Target, a PAAR domain-containing protein: MIFDGDHTTVAGTVQAKATPFALDGRHIAHEDDAVFCPVCKTIGKIKCIGPRIPMTGPDGRRVALSDDLCVCKCPAPPLLIPSQHVMSVDV

Starting nanobody binder, numbered sequentially along the chain: QVQLVESGGGLVQPRGSLRLSCAASGFIVDNYQTSWYRQAPGKEREMVSTIARGSDYINYSDSVKGRFTISRDNAKNTVYLHMNSLKPEDTAVYYCNALRYRYNPWGQGTQVTVSS

Predicted complex (target, then binder):
Amino acid sequence: MIFDGDHTTVAGTVQAKATPFALDGRHIAHEDDAVFCPVCKTIGKIKCIGPRIPMTGPDGRRVALSDDLCVCKCPAPPLLIPSQHVMSVDV
Amino acid sequence: QVQLVESGGGLVQPRGSLRLSCAASGFIVDNYQTSWYRQAPGKEREMVSTIARGSDYINYSDSVKGRFTISRDNAKNTVYLHMNSLKPEDTAVYYCNALRYRYNPWGQGTQVTVSS
């Protein structure tokens, strides 16, 4: 699960302050939330990809998860990094 | 062992075609964002094409859009780059790269040379 202030694989920053949906005082990020990207210097948007358990916020947007995309001006989209999870590799 | 191996490079005439392969072993390629990069002599490495995990998102650099196509064959655990209408400026070493949260293996590259 991705929260406001979480980072991307290129040190971008998730901006999820506008959504009233929070857990323990931390705003939960959703699809189309803004992400600042320091590499291309633009505001990208979260795009949810791949199979997942359906979870949506009050406005019907899907909850953002680890490895979802930051769609910005970078040609290869950065991936979202969870602040709470140890990285895993599927083999 | 975890490995990416590029193949399919070679010498080709202008306006020719090639298919590059990026074969993955030791991991499931569909679970990773796979990108093709290239590096010509004296130039910086540049992204060519990207396919997101699960094939939900594909992107191309402006220099190859309309000429190159990226695809993934999960049965062969392989990502392809289909290159058409090749130009001399496409001459480079082509690398594939897989990305997931904090795991970023690279292949060793395959040479593509376009000359008359």

All structures and binding effects here are computational predictions, not experimental measurements.

## Step 1: Positions 53 and 101

Q: Do the substitutions R53->K and Y101->R disrupt the binder's association with the target?

A: Yes, association is predicted to suffer. In the starting binder, R53 in CDR2 lies against target I49 and D67 and forms a salt bridge with D68. Binder Y101 in CDR3 touches target D67, I81, P82 and M87, and its backbone hydrogen-bonds to D67. The variant cannot be placed reliably, so its new contacts are unknown.

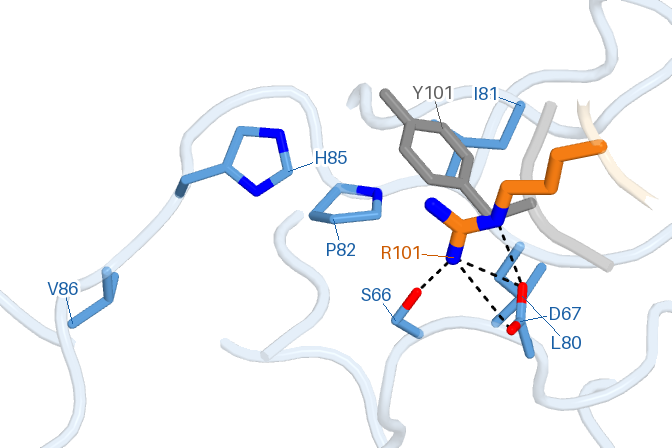
Y101->R near target S66, D67, I81 and P82, with the old side chain gray, the new one orange and target residues blue. Throughout, dashed lines are the polar contacts of just the one model drawn; the text counts only contacts that most of the models share.

## Step 2: Positions 57 and 101

Q: Do Y57->L and Y101->F reduce binding to the target?

A: Yes, they sharply reduce predicted binding. Binder Y57 in CDR2 spreads across target K47, L69, V71 and P77. Leucine gives up that aromatic ring, while phenylalanine at 101 drops only a hydroxyl. With no trustworthy model of the complex, contacts cannot explain why such modest changes cost so much.

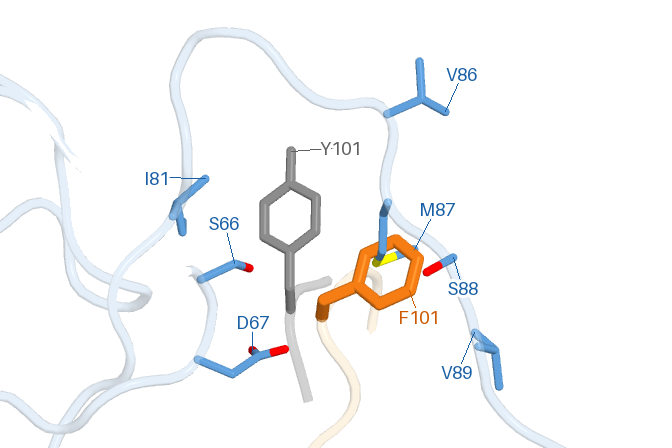
Y101->F, overlaid on the earlier design's pose, near target D67, I81 and M87.

## Step 3: Positions 53 and 103

Q: Would R53->K and Y103->N likely compromise the binder's hold on the target?

A: Yes, the hold is expected to weaken. Binder K53 still touches target I49 and D67, with its salt bridge now going to D67 instead of D68. In CDR3, N103 loses the tyrosine's contact with target V89. Binder Y101 also loses its hydrogen bond to target D67 and its contact with P82, suggesting that the loop sits less well.

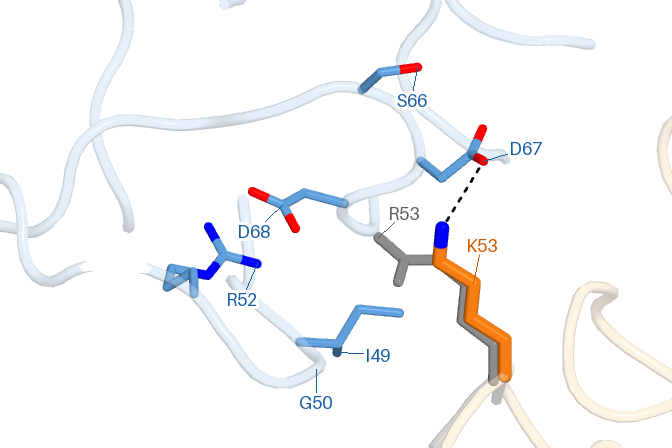
R53->K near target I49, R52, D67 and D68.

## Step 4: Position 31

Q: Does N31->S hurt binding?

A: No, predicted binding is essentially unchanged. Neither asparagine nor serine at this CDR1 position makes lasting contact with the target, which probably explains the tolerance. The substitution is not kept.

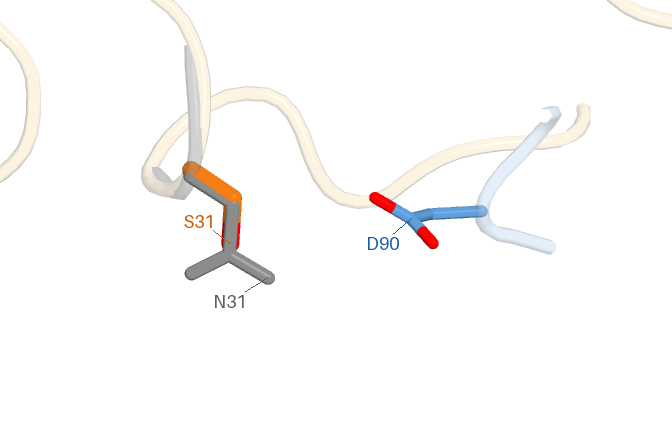
N31->S, shown with target D90.

## Step 5: Positions 35 and 103

Q: Do S35->Y and Y103->D make this a better or a worse binder?

A: A much worse binder, by prediction. Binder S35 in CDR1 only grazes target A76, and Y103 rests on target V89. The substitutions put a bulky ring at the first site and a negative charge at the second. Either could be unfavorable, but the variant's placement is too uncertain to tell.

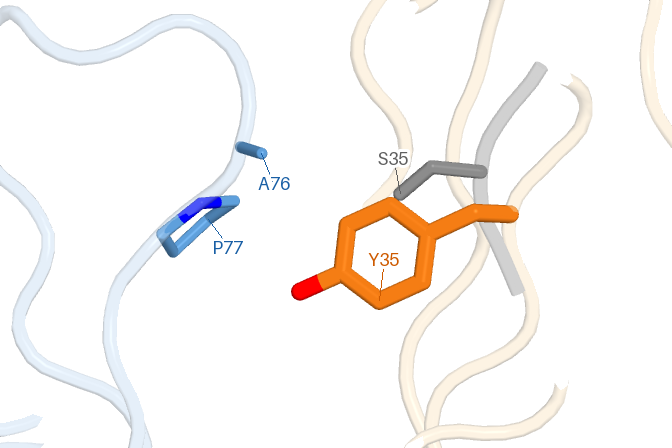
S35->Y near target A76 and P77.

## Step 6: Positions 57 and 103

Q: Do Y57->G and Y103->F disrupt association with the target?

A: Yes, modelled association is severely disrupted. Glycine removes the binder side chain that covers target K47, L69, V71 and P77, whereas phenylalanine preserves the ring at 103. Position 57 is thus the likelier cause, though the substitutions come together and yield no dependable bound structure.

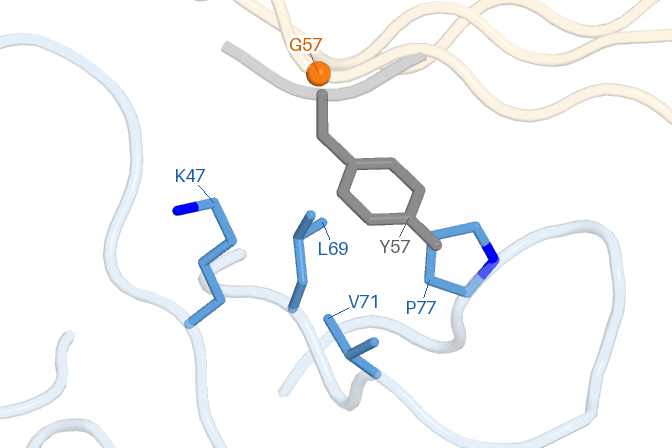
Y57->G, overlaid on the earlier design's pose, near target K47, L69, V71 and P77.

## Step 7: Positions 27 and 57

Q: Do F27->N and Y57->V reduce binding to the target?

A: No, predicted binding holds. In CDR1, N27 gives up the phenylalanine's contact with target V91. Binder V57 still reaches target K47 and L69 but no longer V71 or P77, and binder D56 loses its hydrogen bond to the backbone of target G50. A ring at 57 therefore seems dispensable here. The starting sequence remains the best design so far.

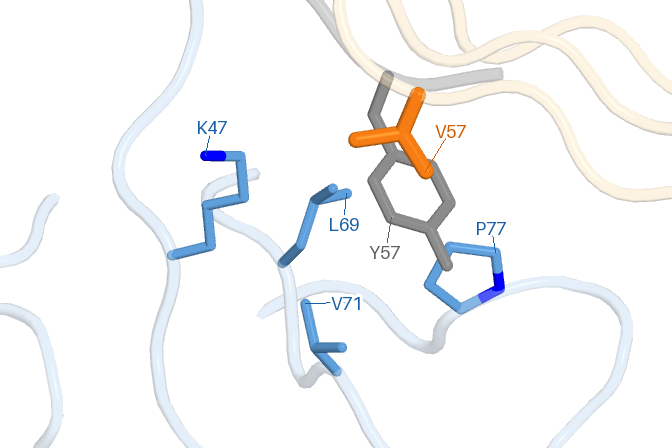
Y57->V near target K47, L69, V71 and P77.

## Step 8: Positions 35 and 50

Q: Would S35->R and T50->F likely compromise the binder's hold?

A: Unlikely; the hold is predicted to tighten greatly. Binder R35 settles against target A76, which serine scarcely reaches. In CDR2, F50 covers target P77 as well as A76. Alanine and proline offer a nonpolar surface that plausibly suits both a phenyl ring and arginine's hydrocarbon stem, although the two contributions cannot be separated.

Other contacts shift too. Binder A52 moves from target L69 to I49, S55 joins it there, and R53 trades its salt bridge with target D68 for a hydrogen bond to the I49 backbone. Binder Q33 stops leaning on target P77. Both substitutions are carried forward.

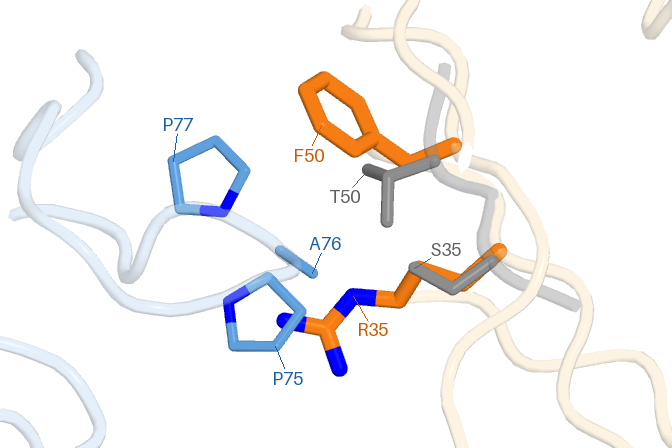
T50->F and S35->R near target P75, A76 and P77.

## Step 9: Positions 50 and 55

Q: Do F50->R and S55->P hurt binding?

A: Yes, they hurt computed binding badly. Arginine puts a charge where the binder's ring covers target A76 and P77. Proline replaces the serine beside target I49 and may constrain the CDR2 backbone. These are only possible causes, since no reliable arrangement of the complex emerges.

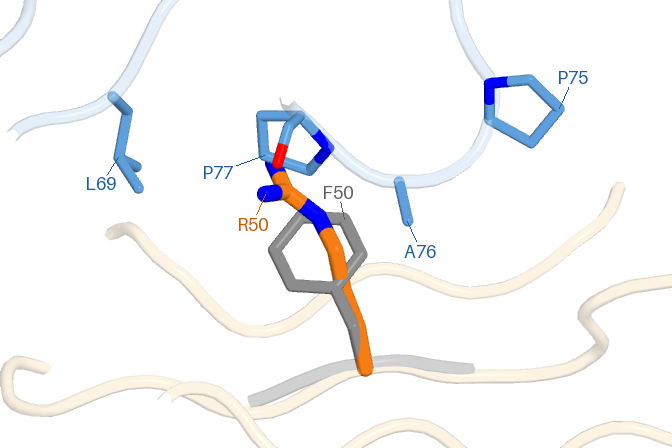
F50->R, overlaid on the earlier design's pose, near target L69, A76 and P77.

## Step 10: Positions 99 and 103

Q: Is the binder better or worse with L99->I and Y103->L?

A: Better, according to the prediction. In CDR3, I99 keeps leucine's contact with target L79 and also reaches T9, perhaps because its branching fits better. Binder Y103 has no stable target contact by this stage, and L103 makes none either. Binder Q33 again rests on target P77, and R35 gains a hydrogen bond to that proline's backbone. The pair shares the credit and joins the best design so far.

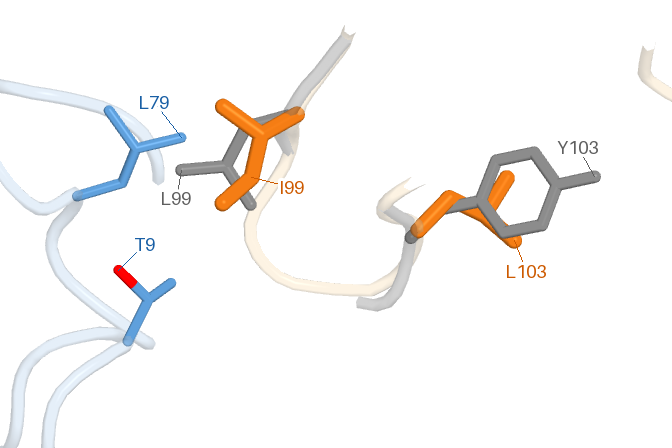
L99->I and Y103->L, shown with target T9 and L79.

## Step 11: Positions 35 and 53

Q: Do R35->S and R53->K disrupt association with the target?

A: Yes, predicted association falls steeply. Back to serine, binder position 35 hardly meets target A76 and loses the hydrogen bond to P77. Binder K53 touches target I49 and D67 but lacks arginine's hydrogen bond to the I49 backbone. Binder F50 is still present, so its ring alone does not sustain the design through these changes.

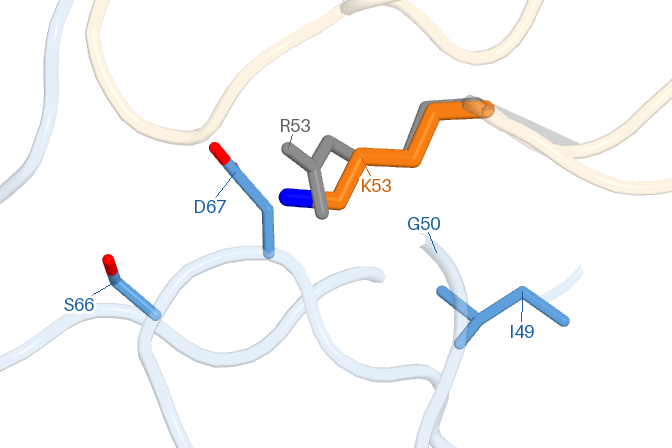
R53->K near target I49, G50, S66 and D67.

## Step 12: Positions 35 and 53 again

Q: Do R35->V and R53->L reduce binding to the target?

A: Yes, a large reduction is predicted. Binder V35 touches target A76, and L53 touches target I49 and D67, but neither side chain can form the arginines' hydrogen bonds. Binder A52 and S55 also lose target I49, and Q33 shifts its packing from target P77 to L79. Nonpolar contact alone appears insufficient at one or both substituted sites.

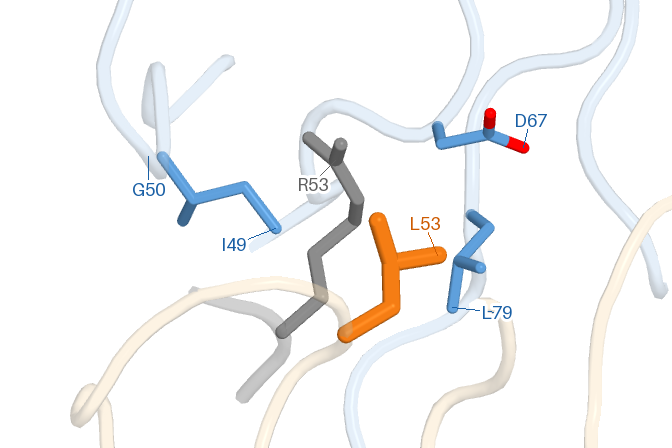
R53->L near target I49, G50, D67 and L79.

## Step 13: Position 101

Q: Would Y101->R likely compromise the binder's hold?

A: Yes, the modelled hold loosens. Binder Y101 nestles against target S66, D67, I81 and P82, with a backbone hydrogen bond to D67. Arginine replaces all of this with a hydrogen bond to target S66 and a salt bridge to D90. Binder R35 also loses its bond to target P77, and Q33 shifts its packing to target L79. The new polar contacts apparently do not repay the loss of tyrosine's fit.

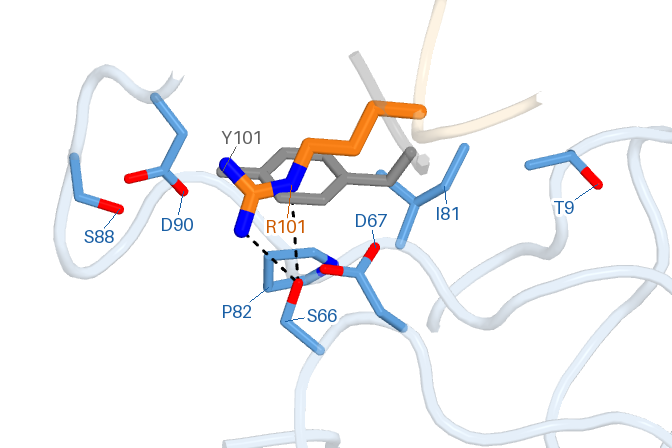
Y101->R near target S66, D67, I81, P82 and D90.

## Step 14: Position 57

Q: Does Y57->W hurt binding?

A: No, computed binding stays about the same. Binder Y57 now lies against target K47, I49 and L69, and tryptophan meets the same residues. The site seems to accept a larger ring without rewarding it, and tyrosine stays.

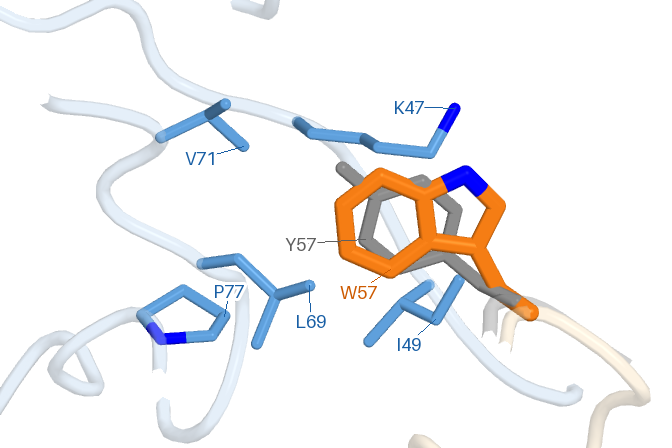
Y57->W near target K47, I49 and L69.

## Step 15: Positions 35 and 57

Q: Do R35->W and Y57->F give a better or a worse binder?

A: A far worse one is predicted, with no credible bound position to inspect. Phenylalanine retains a ring for target K47, I49 and L69, while tryptophan replaces the flexible arginine that touches target A76 and bonds to P77. Because binder position 57 tolerates another aromatic residue, suspicion falls on rigid bulk at 35, though that change is not isolated.

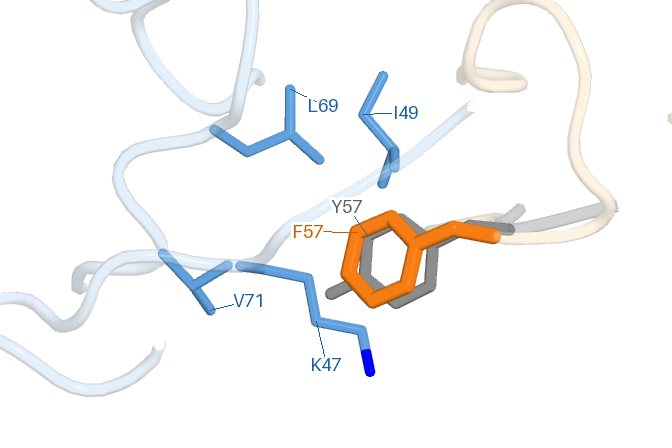
Y57->F near target K47, I49, L69 and V71.

## Step 16: Positions 54 and 57

Q: Do G54->L and Y57->G disrupt association with the target?

A: Yes, major disruption is expected. In CDR2, L54 rests on target G50, which glycine only brushes, but G57 abandons target K47, I49 and L69. Binder A52 loses its contact with target I49, and R53 its hydrogen bond there. Stripping the side chain from 57 probably costs nonpolar contact, and moving the loop's glycine may also alter its shape.

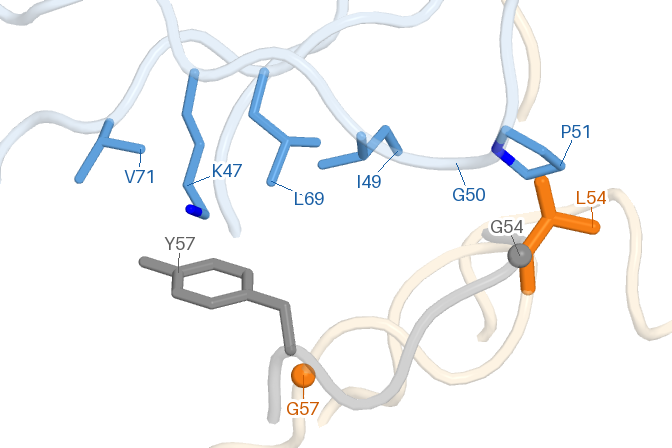
Y57->G and G54->L near target K47, I49, G50 and L69.

## Step 17: Positions 99 and 101

Q: Do I99->V and Y101->D reduce binding to the target?

A: Yes, predicted binding drops greatly. The binder's shorter V99 keeps target L79 but loses T9. Binder D101 retains the backbone hydrogen bond to target D67, yet forfeits the ring's packing and brings a negative charge close to that same aspartate. Repulsion and lost contact plausibly outweigh gains elsewhere, including a salt bridge from binder R53 to target D68.

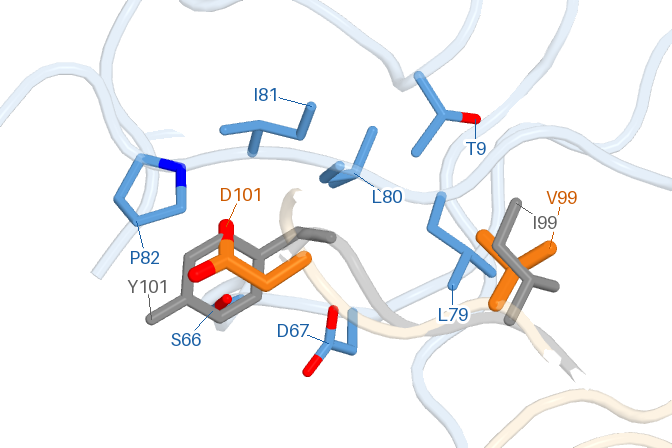
Y101->D and I99->V near target T9, D67, L79, I81 and P82.

## Step 18: Position 102

Q: Would R102->F likely compromise the binder's hold?

A: Unlikely; the predicted hold tightens. At this stage neither arginine nor phenylalanine at this CDR3 position touches the target consistently. Binder R53 no longer sits near the like charge of target R52, but it also loses its hydrogen bond to target I49. The contacts do not clearly explain the gain. The substitution is kept.

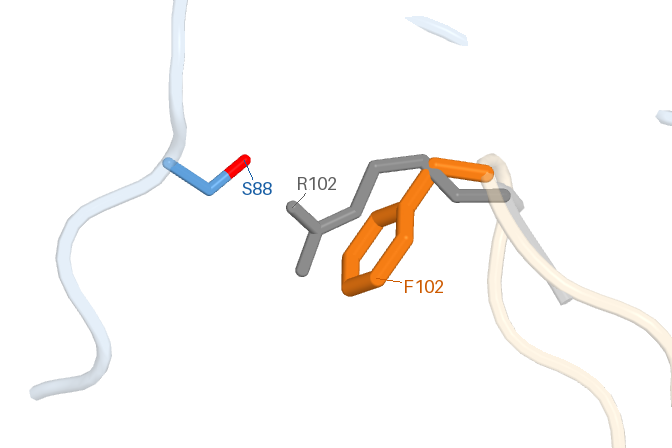
R102->F, shown with target S88.

## What the target wants

The best design overall: QVQLVESGGGLVQPRGSLRLSCAASGFIVDNYQTRWYRQAPGKEREMVSFIARGSDYINYSDSVKGRFTISRDNAKNTVYLHMNSLKPEDTAVYYCNAIRYFLNPWGQGTQVTVSS

It carries S35->R, T50->F, L99->I, R102->F and Y103->L. Its predicted binding is far better than that of the starting design, and its interface is modelled with confidence.

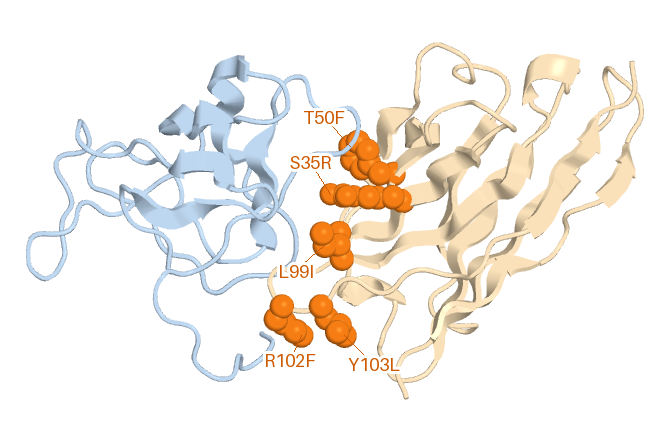
The final complex, with the target pale blue, the binder pale orange and side chains that differ from the start as orange spheres.

The predictions favor covering the target's A76 and P77 with an aromatic ring at binder position 50, while binder R35 and Q33 hydrogen-bond to the P77 backbone and framework M47 touches target P75. In CDR2, they favor a side chain at 57 with nonpolar surface for target K47 and L69: tyrosine, tryptophan or, in an earlier background, valine. Binder A52, R53 and S55 gather around target I49.

In CDR3, the favored design has I99 against target T9 and L79, R100 in a salt bridge with target D67, and Y101 across target S66, D67, I81 and P82. It has nonpolar residues at 102 and 103, although neither makes stable target contact.

The predictions argue against a charged replacement for binder Y101. They also disfavor glycine at 57, small or aromatic residues in place of R35, arginine at 50, and lysine or leucine at 53, but these cautions rest on paired substitutions and are less certain.